The target was an HNH endonuclease signature motif containing protein from Enterobacteriaceae.

Target sequence: MTKTQIELEEVRDRLTICSGYEWEIYPKNNRYIVSEYGEIYTTIGKGRILKPSVMKSGYIRYNLENGHEYIHRIVSFTFWGDQTEDGLEVDHIDRNKSNNHYTNLRWVTRKENCNNRGRRSKK

Starting antibody Fv, with VH and VL each numbered sequentially: VH: EVQLVESGGGLVQPGGSLRLSCAASGFTFDDDYTHWVRQAPGKGLEWVAYINPDDGSTSYADSVKGRFTISADTSKNTAYLQMNSLRAEDTAVYYCARYPPGMQYFFAYWGQGTLVTVSS VL: DIQMTQSPSSLSASVGDRVTITCRASQSVYYALAWYQQKPGKAPKLLIYSVRHLYSGVPSRFSGSRSGTDFTLTISSLQPEDFATYYCQQNYSLPRPATFGQGTKVEIK

All structures and outcomes described here were computed with a structural model and remain unverified by experiment.

## Step 1: VL 53

In this run, VL H53->Y in CDR-L2 appeared to boost predicted binding. The histidine had hydrogen-bonded to target Y102 and rested against T103. Tyrosine instead hydrogen-bonded to target E36 and H101 and packed against H101, Y102 and T103, probably because its larger ring and outlying hydroxyl reached further. This variant became the current lead.

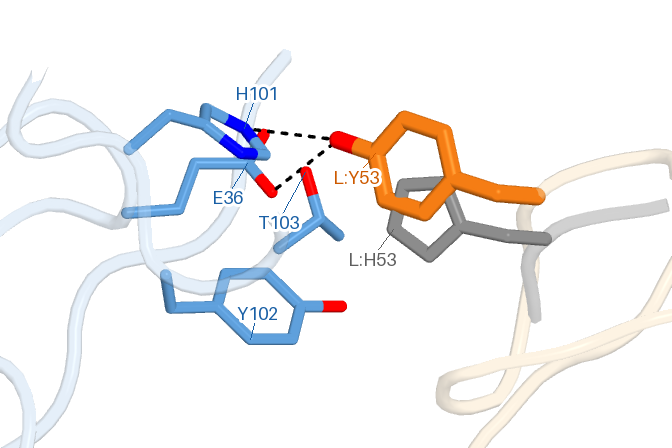
VL H53->Y beside target E36, H101, Y102 and T103, with the old side chain gray, the new one orange and target residues blue. Throughout, dashed lines are the polar contacts of just the one model drawn; the text counts only contacts that most of the models share.

## Step 2: VH 104, VH 109 and VL 31

With VH Q104->K, VH Y109->L and VL Y31->H, the design ranked far below the current lead in predicted binding and was discarded. VH Q104, in CDR-H3, had nestled against target W80, I93 and T103 while hydrogen-bonding to the backbone of Y102, T103 and L105. Lysine traded that network for contacts with target R106, W107 and E112. In CDR-L1, VL H31 kept contact with target F79 and Y102 but lost E22 and E24. VH 109 made no lasting contact in either form. The two losses were plausible causes, but could not be separated.

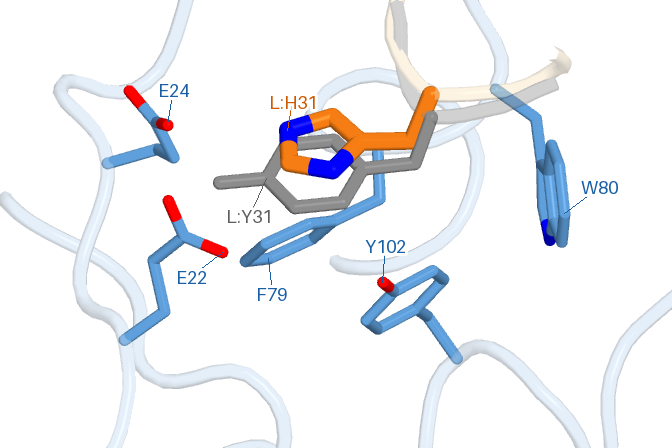
VL Y31->H with target E22, E24, F79, W80 and Y102.

## Step 3: VL 93

Set against the current lead, VL S93->T in CDR-L3 was predicted to be equivalent and was not kept. Serine had leaned on target Q83, whereas threonine found no stable partner, suggesting that this contact mattered little.

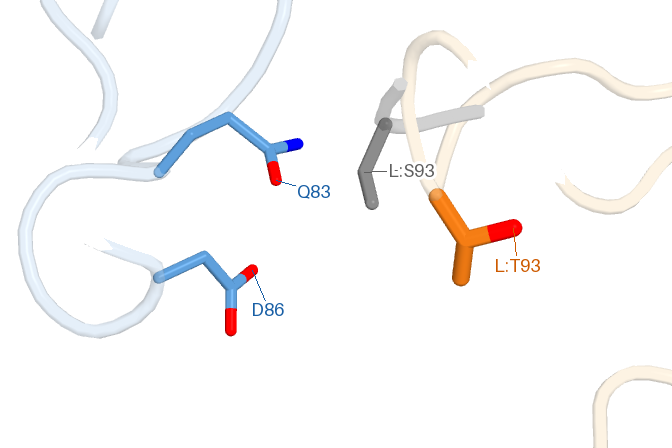
VL S93->T near target Q83 and D86.

## Step 4: VL 95

Our model estimated that VL P95->L boosted binding. This CDR-L3 proline had made no consistent contact. Leucine packed against target D86, and neighboring VL L94 now met target L88 and V108. Removing the proline's constraint may have let the loop settle onto this hydrophobic patch. The swap joined the current lead.

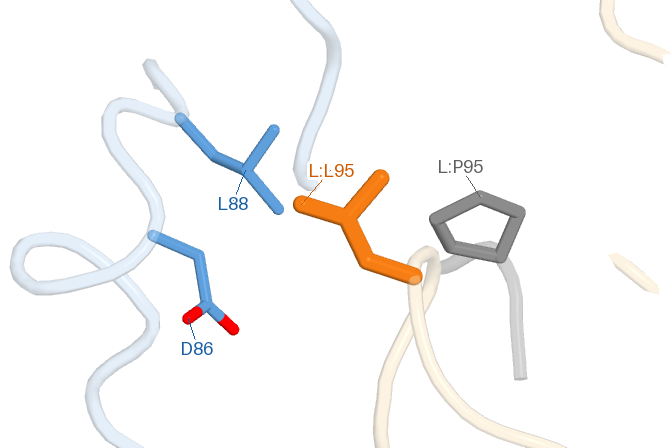
VL P95->L beside target D86 and L88.

## Step 5: VL 52, 93 and 96

Had VL R52->P, S93->D and R96->K gone ahead, the current lead would have remained by far the better predicted binder, so none was kept. Proline in CDR-L2 gave up the salt bridge to target E36, and lysine in CDR-L3, though still positive, lost the one to target D86. VL D93 made no stable contact and put a negative charge on a loop facing acidic residues. VL L94 also left target V108. Poorer charge pairing may have contributed, although no swap was isolated.

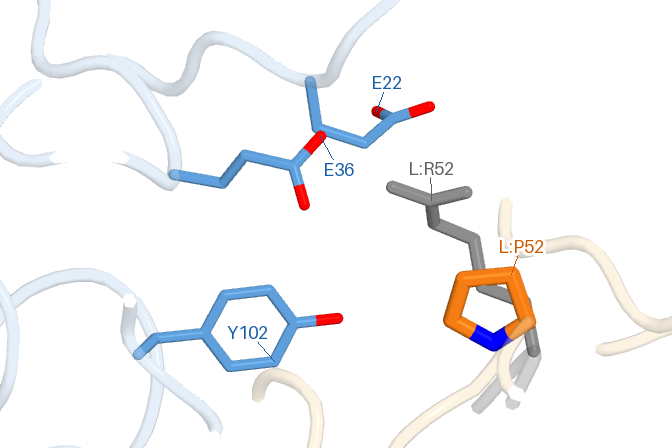
VL R52->P with target E22, E36 and Y102.

## Step 6: VL 31

The VL Y31->S variant was predicted to bind worse and was dropped. Serine preserved the backbone hydrogen bond with target F79 and touched W80 and Y102, but lost the ring's packing on E24 and F79 and the hydrogen bond to E24. The salt bridge from framework residue VL R66 to target E24 also disappeared. As with histidine in step 2, a shorter side chain apparently could not reach this acidic site.

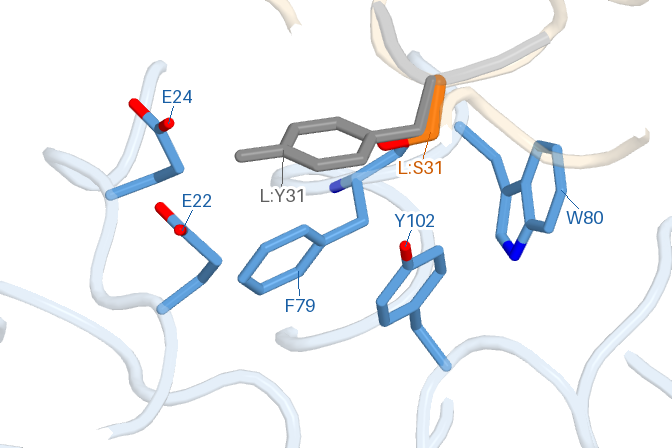
VL Y31->S among target E22, E24, F79, W80 and Y102.

## Step 7: VH 54, VH 102 and VL 94

Together, VH D54->S, VH G102->R and VL L94->I appeared to strengthen modelled binding. In CDR-H2, the aspartate had contacted target K111 but lay close to the like-charged E112. Serine only grazed both, possibly relieving repulsion. In CDR-H3, however, arginine introduced a positive charge near target R95, while VL I94 simply retained the packing on target L88 and V108. The contacts did not clearly explain the gain, and all three swaps entered the current lead without individual credit.

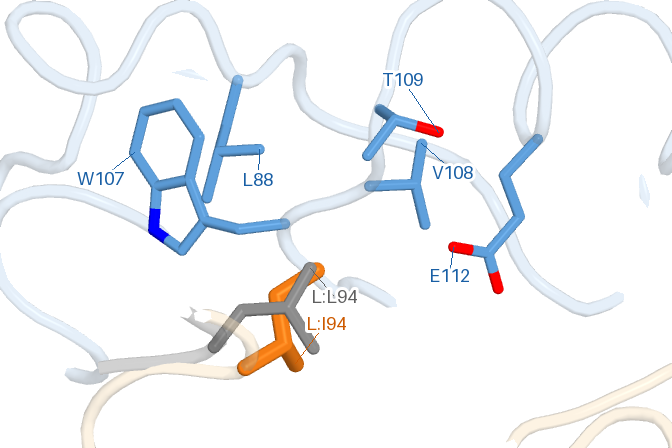
VL L94->I with target L88, W107, V108, T109 and E112.

## Step 8: VL 95

With VL L95->Y, the design ranked alongside the current lead in predicted binding, and leucine stayed. Both side chains lay against target D86 and L88, although VL I94 lost V108 in the variant. The position seemed to accept either aliphatic or aromatic bulk.

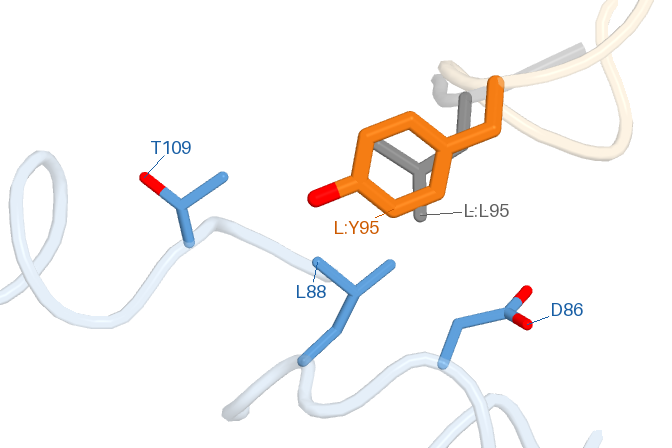
VL L95->Y near target D86, L88 and T109.

## Step 9: VL 93

Compared with the current lead, VL S93->R gave equivalent predicted binding and was set aside. Where serine had only brushed target Q83 and D86, arginine packed on Q83 and E85 and formed salt bridges with E85 and D86. Meanwhile, VL Y31 lost target E22 and VL S50 lost its packing on target Y102. Those losses, or the cost of stripping water from charged groups, may have offset the new pairs.

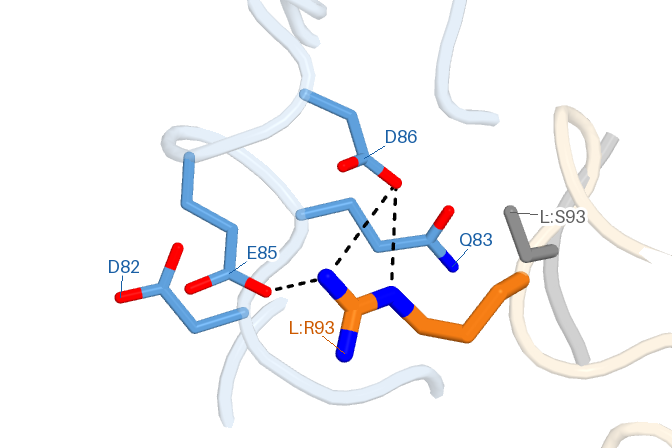
VL S93->R beside target D82, Q83, E85 and D86.

## Step 10: VH 32

Our model estimated that VH D32->E in CDR-H1 left binding essentially unchanged. Aspartate had sat near the like-charged target E112, while glutamate made no persistent contact. Any repulsion was presumably mild, and the swap was not adopted.

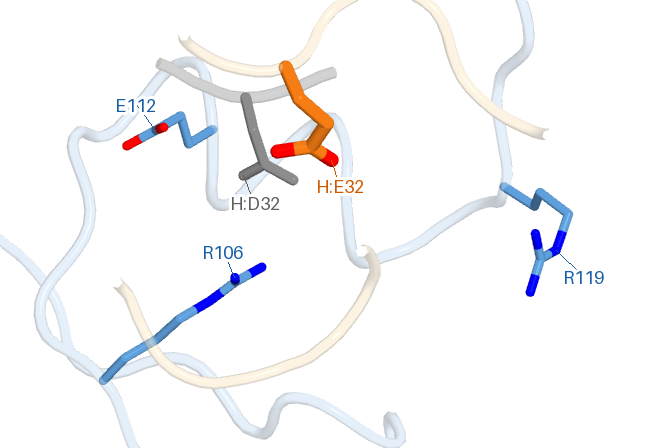
VH D32->E with target R106, E112 and R119.

## Step 11: VL 52

Had VL R52->K gone ahead, it would have roughly matched the current lead in predicted binding. Lysine kept the salt bridge to target E36 and formed another with E22, against which arginine had packed, while VL Y31 lost its hydrogen bond to E22. Either positive residue seemed to suit this acidic pair, and arginine remained.

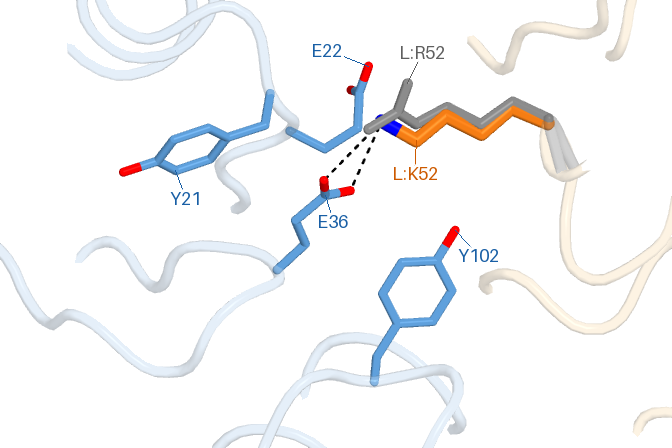
VL R52->K near target Y21, E22, E36 and Y102.

## Step 12: VL 30

The VL Y30->F variant brought no predicted gain or loss and was not retained. Both rings covered target F79, W80 and G81 from CDR-L1, so the hydroxyl appeared dispensable.

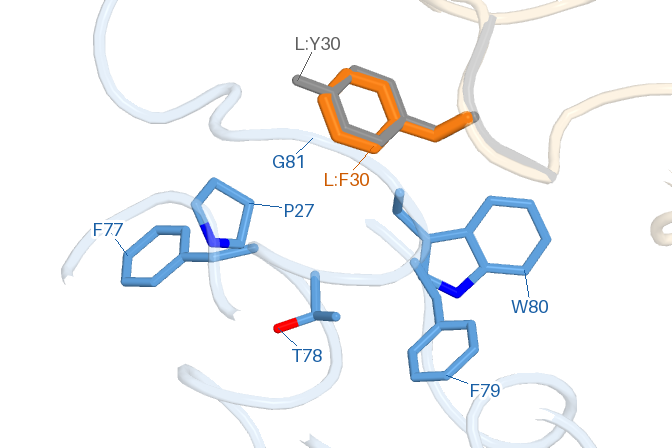
VL Y30->F with target P27 and the stretch from F77 to G81.

## Step 13: VH 102, VH 104 and VL 32

In this run, VH R102->G, VH Q104->P and VL A32->N together appeared to compromise predicted binding, and the current lead stood. Glycine removed the charge near target R95, and asparagine kept alanine's packing on target W80 while adding a hydrogen bond to its backbone. Proline still packed on target W80, I93 and T103 but, lacking any donor, lost glutamine's hydrogen bonds. VH M103 also lost its backbone bond to target R106. These missing bonds were a plausible, though unisolated, cause.

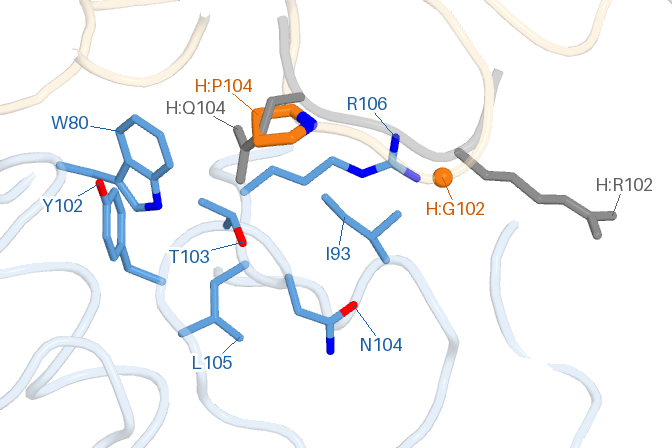
VH Q104->P and VH R102->G with target W80, I93 and Y102 through R106.

## Step 14: VH 32, 54 and 104

With VH D32->Y, S54->D and Q104->P, the design ranked below the current lead in predicted binding and was rejected. VH Y32 made no stable contact, and the restored VH D54 hydrogen-bonded to target N115. Proline packed on target I93 and R106 but again lost glutamine's hydrogen bonds, along with that of VH M103. The recurrence pointed to VH 104, although the accompanying swaps could have contributed.

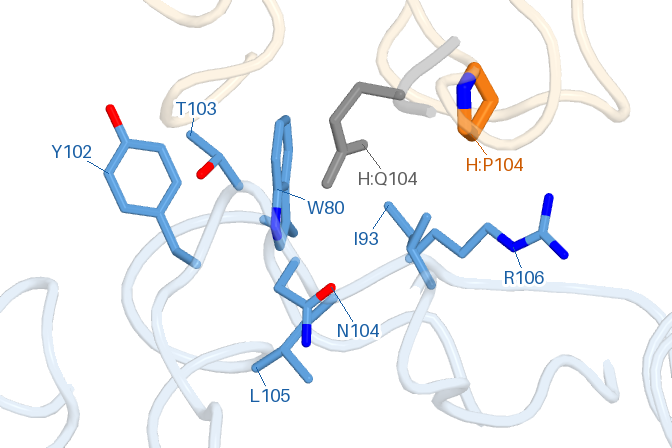
VH Q104->P beside target W80, I93 and Y102 through R106.

## What the predictions favored

The best design emerged from step 7 and carried VH D54->S and G102->R with VL H53->Y, L94->I and P95->L. It was predicted to bind far better than the starting antibody, with a confidently modelled interface.

Final sequence: VH: EVQLVESGGGLVQPGGSLRLSCAASGFTFDDDYTHWVRQAPGKGLEWVAYINPSDGSTSYADSVKGRFTISADTSKNTAYLQMNSLRAEDTAVYYCARYPPRMQYFFAYWGQGTLVTVSS VL: DIQMTQSPSSLSASVGDRVTITCRASQSVYYALAWYQQKPGKAPKLLIYSVRYLYSGVPSRFSGSRSGTDFTLTISSLQPEDFATYYCQQNYSILRPATFGQGTKVEIK

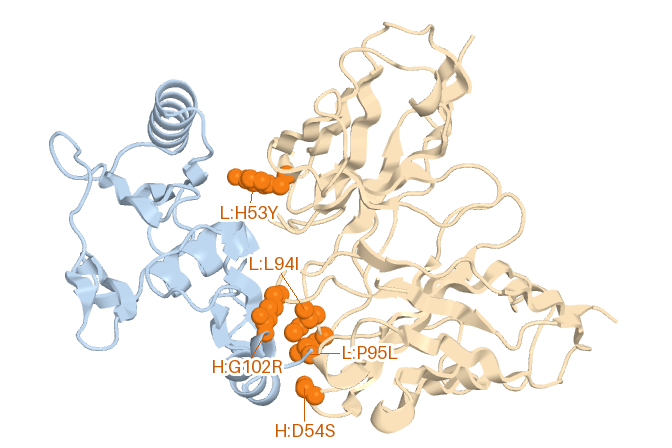
The whole final complex, with the target pale blue, the binder pale orange and side chains that differ from the start as orange spheres.

The predictions favored a binder organized around target F79, W80 and Y102 through R106. Glutamine at VH 104 supplied both packing and hydrogen bonds to the target backbone. Tyrosines at VL 31 and VL 53 combined ring packing with bonds to target E24 and E36, respectively, whereas either aromatic residue tested served at VL 30. Bulky, largely hydrophobic side chains at VL 94 and 95 suited the surface around target D86, L88 and V108. Arginine or lysine at VL 52 and arginines at VL 66 and 96 paired with target E36, E24 and D86, respectively.

The model argued against shortening VL Y31 or keeping proline at VL 95. On evidence from combined swaps only, it also disfavored replacing VH Q104 or breaking the salt bridges of VL 52 and 96. Extra salt bridges from VL 93 offered no predicted advantage.